# A nanobody against a Polynucleobacter 4a-hydroxytetrahydrobiopterin dehydratase

The starting design was a 117-residue nanobody that had no well-defined position on its target, the 4a-hydroxytetrahydrobiopterin dehydratase of Polynucleobacter. Every structure and change in binding described here was predicted, and none was measured.

Target sequence: MRPLSKSNPPNSLNDFIADLPDWQVSADSKVLSREFIFPDFKSAFQFMSLCANLAEELNHHPDWSNSWNRVAVSLTTHSANALTQLDLTMAKTMDQFSKDVLAG

Starting nanobody: QVQLQESGGGLVQPGGSLRLSCAASGSILSSSIVGWYRQAPGKQREPVAISFPSGSTYYAEPVKGRFTISRDNAQNKVYLQMNSLKPEDTAVYYCWLFDLLTVEASWGQGTQVTVSS

The predicted pose of the binder on its target:
């Protein structure tokens, strides 16, 4: 179990990556990115609304953009100049929200 | 592993009310996002209401003003008060929990809500 914190880095990059197979890690290992694709704008916006509540809850906000049915997300912890547990928690929760919106 | 069990579903007339209840195993609600999802026949499962540990909430647009999510962390229960029910609210309602400490999701078995005259 990993505690939530802006300053808590993951124990290893491999553990981090293994839980997030659909995310890409930047060359400097400081940014996680993923593009989410939905059937329509309403679905994409519903996903973003859920994620906005998550961001406020964690006090941790993504760098993201939306174009029609696509949501591009970049996660990093600026105060740590690195990836931390907050980025992992956000990425994994976003994965869950996207699955729920897309229906399984 | 958190286990979730829903109750309170049933048949109700349009304009009626139901209260769904979800019992969670263990004492983890205070560190968890919890909520209700629903799936109507032939449709995708959708989020209905989400409660965050801070007390903030999310409601899907079709249910705003009619549904209220609440939680009792001491009793490990989550509730959905559904008022002014409409036929389009007919669905299987699922309790959902996301443990922020373990980064794991859990789902209930679902309870049927049918709104019909």
């Amino acid at each position: 179990m990993r505690p939530l914190s802006k300053s808590n880095p993951p124990n290893s990059l491999n553990d981090f990556i293994a839980d997030l197979p659909d995310w890409q890690v930047s060359a400097d290992s400081k940014v996680l990115s993923r593009e989410f694709i939905f059937p329509d704008f309403k679905s994409a916006f519903q996903f973003m609304s859920l994620c906005a509540n998550l961001a406020e809850e964690l006090n941790h906000h993504p760098d993201w953009s939306n174009s029609w049915n696509r949501v591009a997300v970049s996660l990093t912890t600026h105060s740590a100049n690195a990836l931390t547990q907050l980025d992992l928690t956000m990425a994994k929760t976003m994965d869950q929200f996207s699955k729920d919106v897309l229906a399984g | 592993q958190v286990q979730l069990q829903e109750s309170g579903g049933g048949l109700v007339q349009p304009g009626g009310s139901l209260r769904l209840s979800c019992a969670a195993s263990g004492s983890i609600l205070s560190s968890s996002i919890v909520g209700w999802y629903r799936q109507a026949p032939g449709k995708q499962r959708e989020p209905v209401a989400i409660s965050f540990p801070s007390g903030s909430t999310y409601y899907a647009e079709p249910v705003k003003g009619r549904f209220t999510i609440s939680r009792d962390n001491a009793q490990n229960k989550v509730y959905l008060q559904m008022n002014s029910l409409k036929p389009e609210d007919t669905a299987v309602y699922y309790c959902w929990l996301f443990d922020l400490l373990t980064v794991e999701a859990s789902w209930g078995q679902g309870t049927q809500v049918t709104v019909s005259s």

Residues are numbered sequentially along each chain, without an antibody numbering scheme. In each round a script made substitutions in the parent, meaning the best design up to that point.

## The CDR2 loop

Round 1 changed serine 54 in the nanobody's CDR2 to aspartate, and the variant ranked worse. A small polar side chain had become a negatively charged one, but neither version could be placed reliably on the target, so no contact explained the decline. The starting design remained the parent.

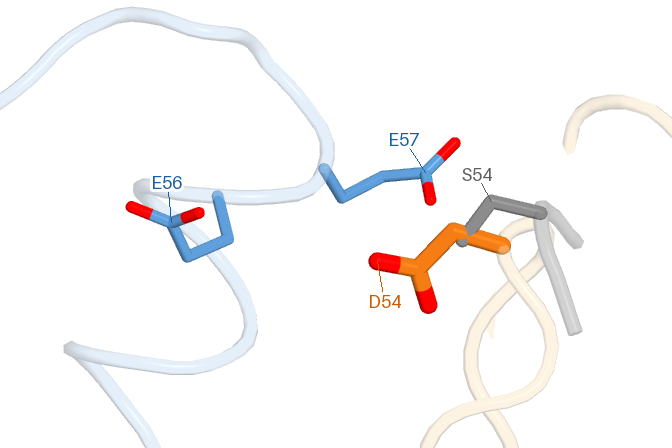
Serine 54 to aspartate beside target Glu56 and Glu57, with the old side chain in gray, the new one in orange and target residues in blue. In every panel, a dashed line is a polar contact in that particular model; the discussion ignores those that don't recur across predictions.

Round 2 combined phenylalanine 52 to valine, serine 54 to threonine and serine 56 to tyrosine, giving a poorer predicted binder. In effect, an aromatic ring was removed from one part of CDR2 and another added further along. The placement was still uncertain, and the set was discarded without any one substitution being identifiable as the cause.

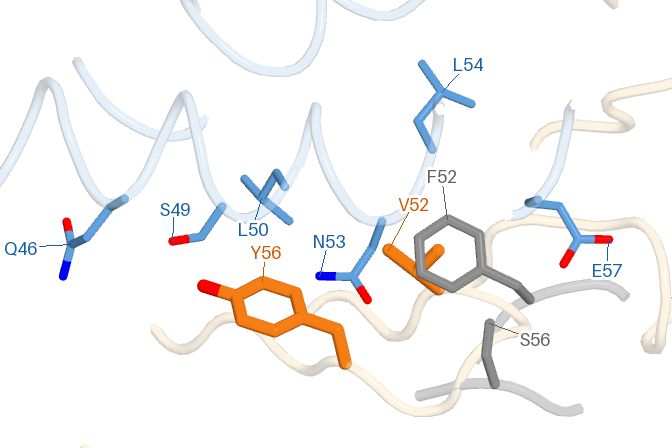
Phenylalanine 52 to valine and serine 56 to tyrosine, with target Leu50, Asn53, Leu54 and Glu57.

In round 3, changing tyrosine 58 to alanine left the ranking about the same, and the parent stayed. Removing a whole ring from CDR2 might be expected to matter, but with no settled interface before or after, the result said little about this position.

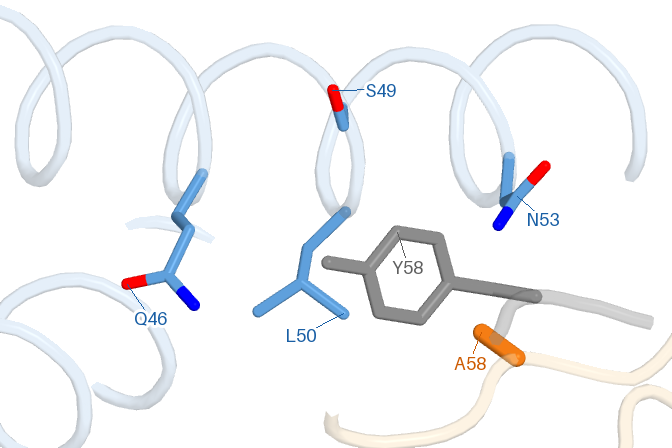
Tyrosine 58 to alanine, with target Gln46, Ser49, Leu50 and Asn53.

Phenylalanine 52 to glycine, proline 53 to aspartate and serine 56 to asparagine came together in round 4, and the design ranked worse. Gaining a glycine and losing a proline would tend to loosen CDR2, although there was again no dependable binding mode against which to check that idea. None was kept.

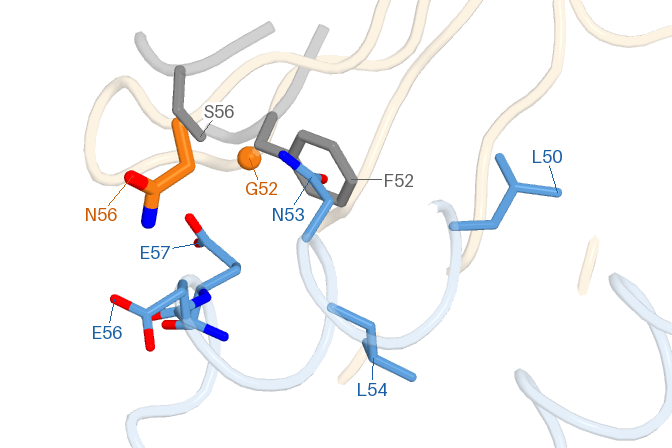
Phenylalanine 52 to glycine and serine 56 to asparagine, with target Asn53, Leu54, Glu56 and Glu57.

Round 5 changed serine 54 to arginine and produced a far better predicted binder. The nanobody now took up a definite position. Its Arg54 lay against target Glu57, hydrogen bonding to that residue through its own main chain and also reaching the glutamate's backbone.

Target Glu56 and Glu57 make this a locally acidic stretch of helix, which plausibly suited a long, positive side chain and would also fit the poorer result with aspartate. No salt bridge appeared, however, so charge complementarity remained an inference. The Arg54 variant became the parent.

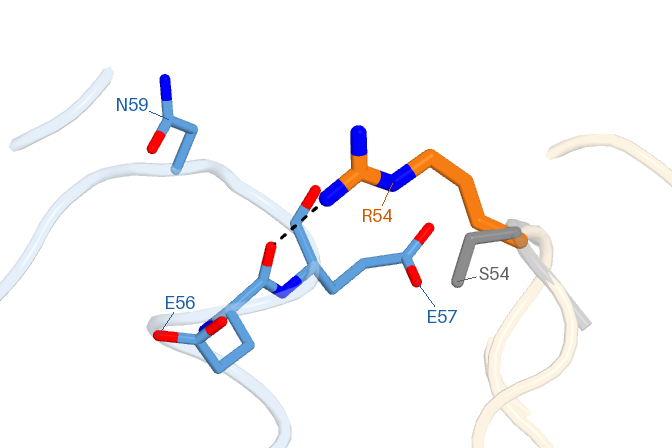
Serine 54 to arginine, with target Glu56, Glu57 and Asn59.

When round 6 changed serine 56 to asparagine alone, the modelled interface was essentially unchanged in quality. The serine had only grazed target Asn53, and the longer amide extended that light contact to Glu56 and Glu57. Meanwhile, nanobody Ala105 lost its packing with target Gln96, and nanobody Trp107 its packing with target Asp100. With no net benefit, the serine stayed.

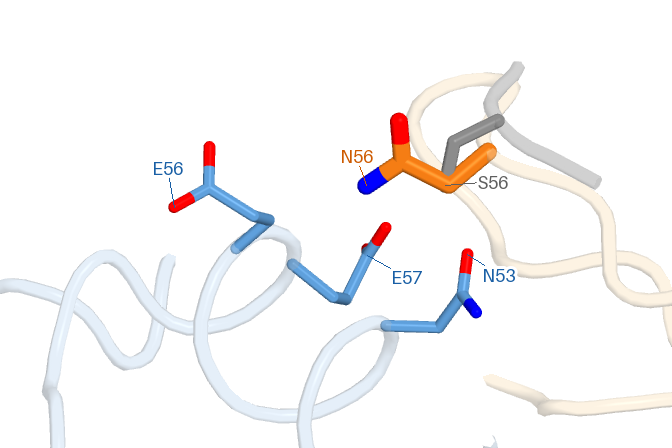
Serine 56 to asparagine, with target Asn53, Glu56 and Glu57.

## The CDR3 side of the interface

Round 7 changed phenylalanine 98 in CDR3 to leucine, and the modelled interface improved. The ring had rested on target Thr93 and Gln96, whereas the leucine kept only Thr93, and nanobody Ala105 also eased away from Gln96. The contacts therefore did not explain the gain. A smaller aliphatic side chain may simply have fitted more comfortably against this polar part of the helix. Leu98 was carried forward alongside Arg54.

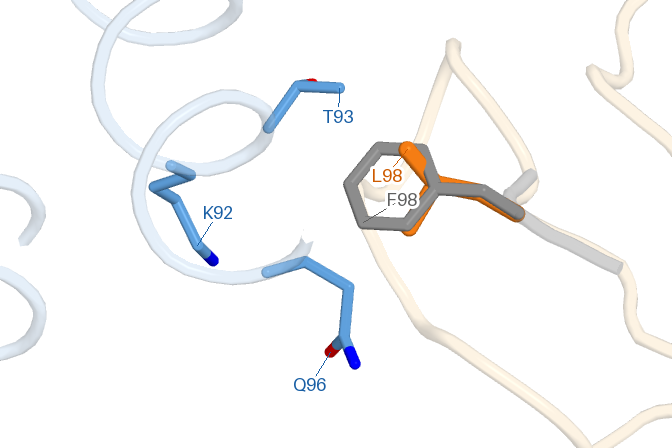
Phenylalanine 98 to leucine, with target Lys92, Thr93 and Gln96.

Round 8 introduced arginine 54 to tyrosine and glycine 55 to histidine in CDR2, together with valine 103 to tryptophan in CDR3. This was a far poorer predicted binder, and it no longer settled on the target.

In the parent, Arg54 had hydrogen bonded to the backbone of target Glu56 and Glu57, Gly55 had made no lasting contact, and Val103 had nestled against target Thr89 and Lys92. Losing the arginine, stiffening the loop or crowding the valine's site could each have been responsible. All three substitutions were dropped.

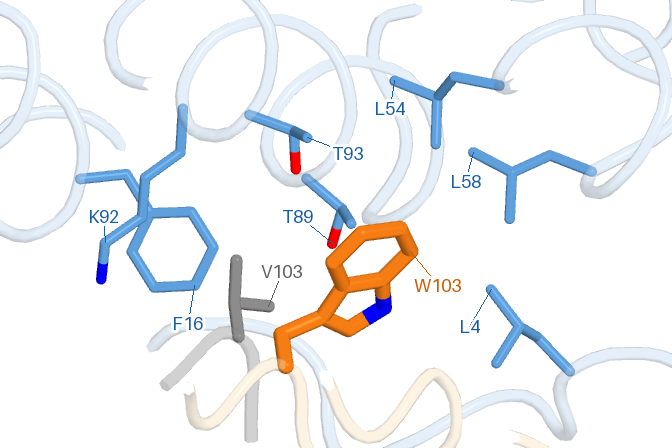
Valine 103 to tryptophan, with target residues including Leu54, Leu58, Thr89, Lys92 and Thr93.

## Where CDR1 and CDR2 meet the target

In round 9, isoleucine 33 of CDR1 was changed to phenylalanine, and the modelled interface deteriorated sharply. The isoleucine had sat lightly by target Leu54, Thr93 and Phe97. The new ring made fuller contact with target Leu54, Glu57 and Phe97, but nanobody Phe52 lost its own packing against Leu54 and Phe97. The two rings appeared to compete for the same hydrophobic patch, so a light contact had not meant there was useful room to fill. Ile33 was retained.

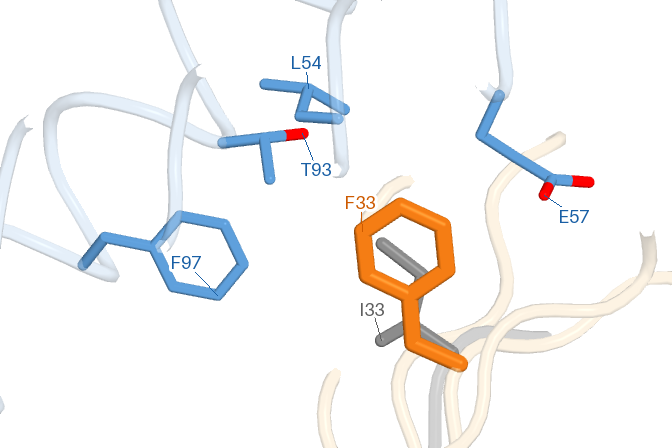
Isoleucine 33 to phenylalanine, with target Leu54, Glu57, Thr93 and Phe97.

Proline 53 to arginine, the CDR2 substitution in round 10, ranked worse. The proline had leaned against target Glu57, and the arginine formed a salt bridge and a main-chain hydrogen bond with it. However, the whole nanobody shifted. Its Pro47, Ile50 and Leu100 gained packing with target Asp100, Phe97 and Glu57 respectively, while its Tyr58 came away from target Ser49 and its Trp96 from target Phe97. The attractive charge pair apparently did not repay that rearrangement, and the parent kept its proline.

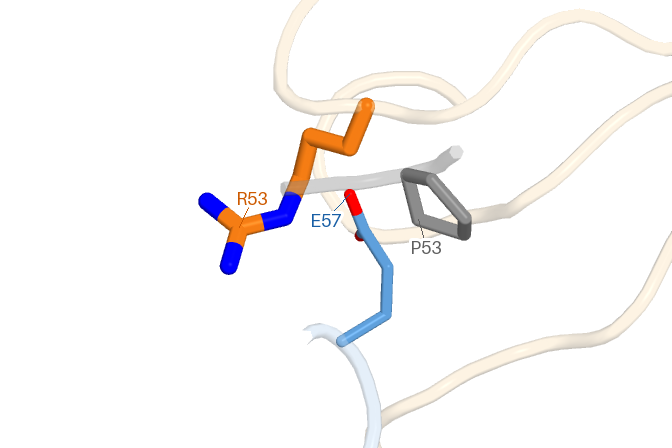
Proline 53 to arginine, with target Glu57.

Round 11 changed phenylalanine 52 to asparagine and proline 53 to serine in CDR2, and tryptophan 96 to tyrosine in CDR3. The result ranked far worse. Nanobody Phe52 had spanned target Asn53, Leu54, Glu57 and Phe97. The asparagine hydrogen bonded to the backbone of Asn53 and stayed against Glu57, but gave up both hydrophobic partners. The serine replaced the proline's packing on Glu57 with hydrogen bonds, and the tyrosine left target Phe97 to bond with Asp100.

Nanobody Ser56, Leu98 and Leu100 also picked up contacts, to no avail. Taken together, the substitutions suggested that added polar bonds were a poor exchange for aromatic cover over target Leu54 and Phe97. The set was rejected.

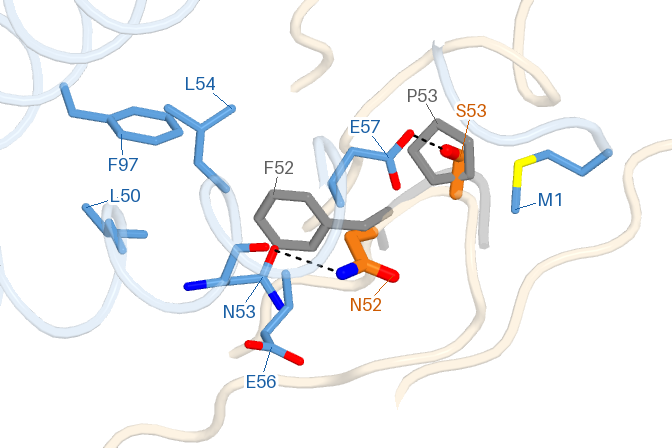
Phenylalanine 52 to asparagine and proline 53 to serine, with target Asn53, Leu54, Glu57 and Phe97.

With isoleucine 33 to histidine, phenylalanine 52 to valine and arginine 54 to tyrosine, round 12 gave a much poorer predicted binder. The substitutions put a polar ring by the target's hydrophobic patch, shrank the side chain covering it, and removed the arginine that bonded to the Glu56 and Glu57 backbone. No reliable placement survived, and the damage could not be divided among them. The parent was unchanged.

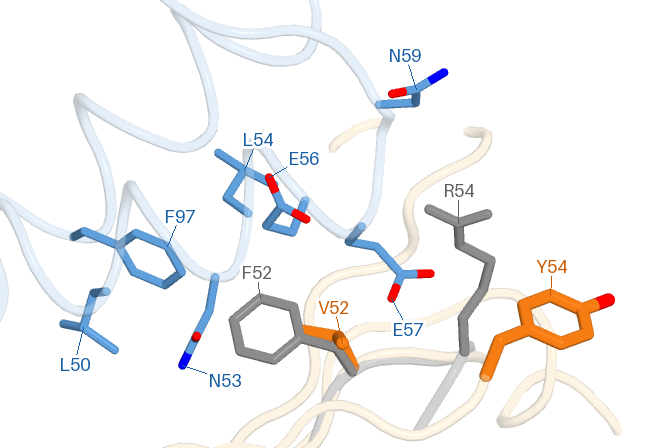
Phenylalanine 52 to valine and arginine 54 to tyrosine, with the variant laid onto the earlier design's pose beside target Leu54, Glu56, Glu57 and Phe97.

Round 13 changed only isoleucine 33 to arginine, and it ranked far worse. The light contacts with target Leu54, Thr93 and Phe97 gave way to an uncertain placement of the entire nanobody. A long, charged side chain was probably hard to accommodate on that largely nonpolar surface, and it was not kept.

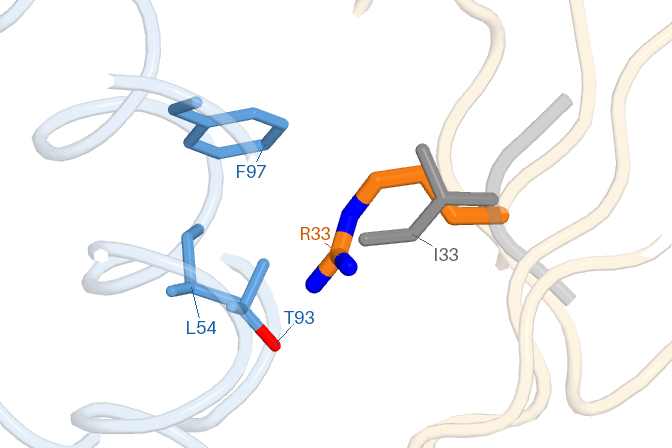
Isoleucine 33 to arginine, with target Leu54, Thr93 and Phe97.

In round 14, isoleucine 33 to tyrosine, isoleucine 50 to tryptophan and phenylalanine 52 to glutamine made the modelled interface deteriorate severely. Both isoleucines had made only glancing contact, the CDR2 one with target Leu50. Large rings now replaced them, while an amide replaced the ring over target Leu54 and Phe97. The defined binding mode disappeared, perhaps through both crowding and lost hydrophobic contact, and the variant was discarded.

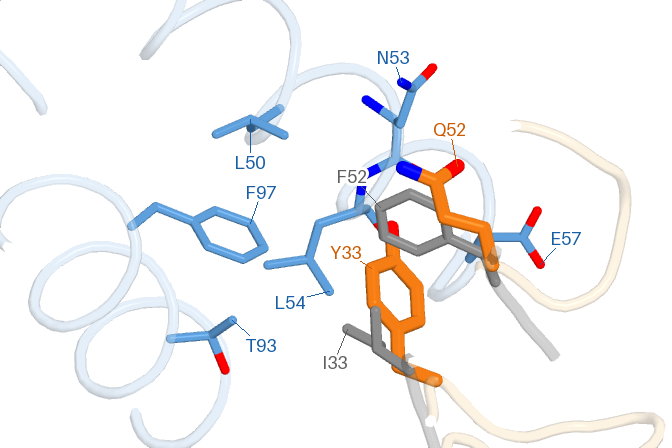
Phenylalanine 52 to glutamine and isoleucine 33 to tyrosine, with target Leu50, Leu54, Thr93 and Phe97.

## The rim of the interface and CDR3

Round 15 brought serine 30 to proline in CDR1, serine 56 to asparagine in CDR2 and alanine 105 to arginine in CDR3, yielding a better predicted binder. Position 30 made no persistent contact in either form, and nanobody Asn56 again just brushed target Asn53, Glu56 and Glu57. The alanine had scarcely reached target Gln96, whereas Arg105 lay along it, hydrogen bonded to it and formed a salt bridge with target Asp100.

Nanobody Val103 also gained a main-chain hydrogen bond to target Gln96, although Phe52 loosened from target Phe97 and Leu98 from target Thr93. An arginine suits neighbouring amide and carboxylate groups, so it was a plausible contributor, but it was never tested alone. All three substitutions passed into the new parent.

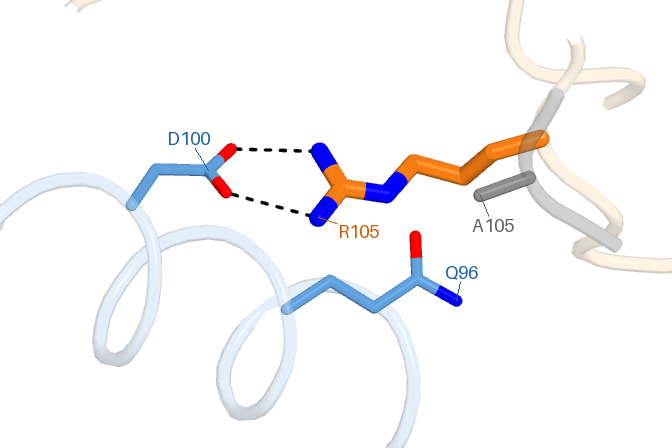
Alanine 105 to arginine, with target Gln96 and Asp100.

Round 16 changed proline 53 to glycine and threonine 57 to glutamine in CDR2, and leucine 98 to methionine in CDR3. It ranked about level with the parent. The glycine swapped packing against target Glu57 for a main-chain hydrogen bond, and the glutamine, like the threonine, only skimmed target Asn53. The methionine sat more firmly on target Thr93. Nanobody Leu100 gained contact with target Leu54, but Val103 lost its bond to target Gln96. These exchanges seemed to cancel, and none was adopted.

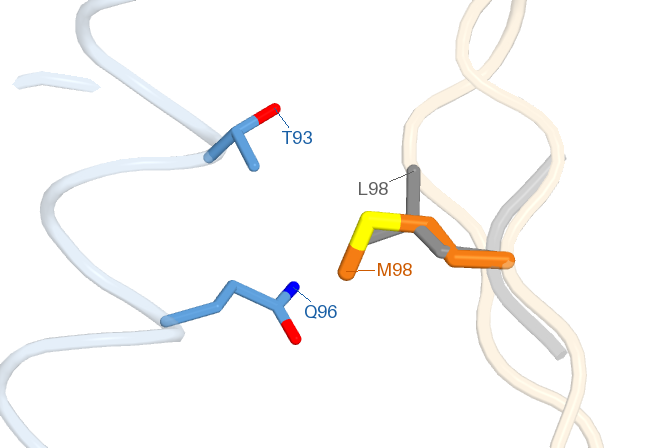
Leucine 98 to methionine, with target Thr93 and Gln96.

Proline 53 to glycine, tyrosine 58 to tryptophan and leucine 101 to glutamate made neither a better nor a poorer predicted binder in round 17. The glycine again bonded to target Glu57. Nanobody Tyr58 had hydrogen bonded to target Gln46 and rested on Ser49 and Leu50, while the tryptophan covered the same residues and bonded to Ser49 instead. Position 101 in CDR3 stayed clear of the target, and framework Pro47 gained contact with target Asp100. Either polar aromatic seemed acceptable at position 58, and the parent stood.

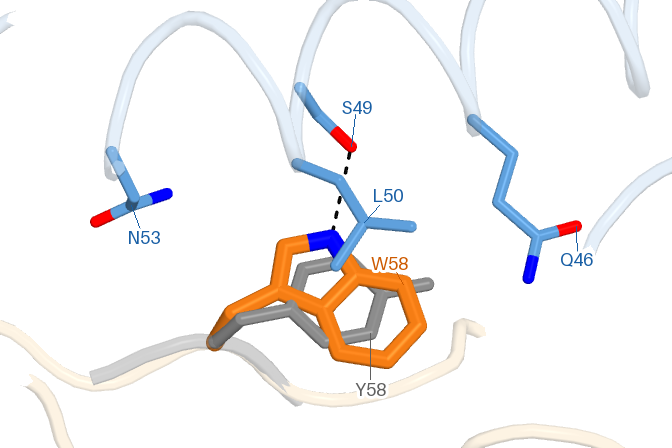
Tyrosine 58 to tryptophan, with target Gln46, Ser49, Leu50 and Asn53.

Round 18 combined isoleucine 33 to methionine in CDR1 with leucine 100 to phenylalanine and arginine 105 to lysine in CDR3, and the modelled interface deteriorated greatly. The methionine pressed onto target Thr93 and Phe97, and the phenylalanine onto Leu54, Glu57 and Leu58, where their predecessors had touched the target only lightly. The lysine kept the salt bridge to target Asp100 but lost the arginine's contacts with Gln96.

Nanobody Pro47, Ile50 and Asn56 gained packing, while Val103 lost both its contact with target Thr89 and its bond to Gln96. Extra bulk in the centre and weaker bonding at the rim may both have contributed. The variant was set aside.

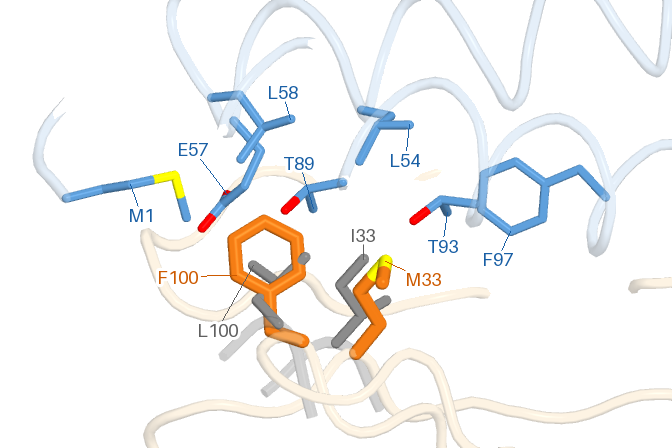
Leucine 100 to phenylalanine and isoleucine 33 to methionine, with target Leu54, Glu57, Leu58, Thr93 and Phe97.

## The resulting complex

The best design overall was that of round 15, carrying Pro30, Arg54, Asn56, Leu98 and Arg105. It ranked far better than the start and had a confidently predicted interface.

Final nanobody: QVQLQESGGGLVQPGGSLRLSCAASGSILPSSIVGWYRQAPGKQREPVAISFPRGNTYYAEPVKGRFTISRDNAQNKVYLQMNSLKPEDTAVYYCWLLDLLTVERSWGQGTQVTVSS

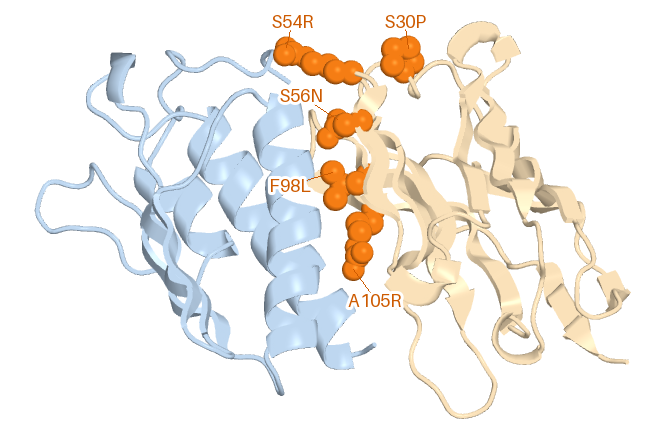
The whole final complex, with the target in pale blue, the nanobody in pale orange and the side chains that differ from the start as orange spheres.

## What this target wants from a binder

The predictions favored a binder spanning the target's helical stretches from Gln46 to Leu58 and from Thr89 to Ala103. On the first, the clearest preference was for arginine at nanobody position 54, against target Glu57. Beside it, nanobody Pro53 also rested on Glu57, and Phe52 covered target Asn53, Leu54 and Glu57. Position 58 carried an aromatic able to hydrogen bond near target Gln46 and Ser49.

On the second stretch, nanobody Trp96 lay against target Phe97 and the compact Val103 against Thr89 and Lys92, while leucine was preferred to phenylalanine at position 98. Target Gln96 and Asp100 took polar partners: the best design engaged both through Arg105, with the Val103 main chain bonding to Gln96 and framework Tyr37 to Asp100. Framework Gln44 rested on target Ala103.

The predictions argued against bulk or charge at nanobody position 33, where every replacement of isoleucine, alone or in combination, ranked far worse. They also disfavored aspartate at 54 and arginine at 53, and every design lacking Phe52 fared worse, though always alongside other substitutions. Above all, they gave little reward for new contacts that came at the expense of the existing packing around target Leu54 and Phe97.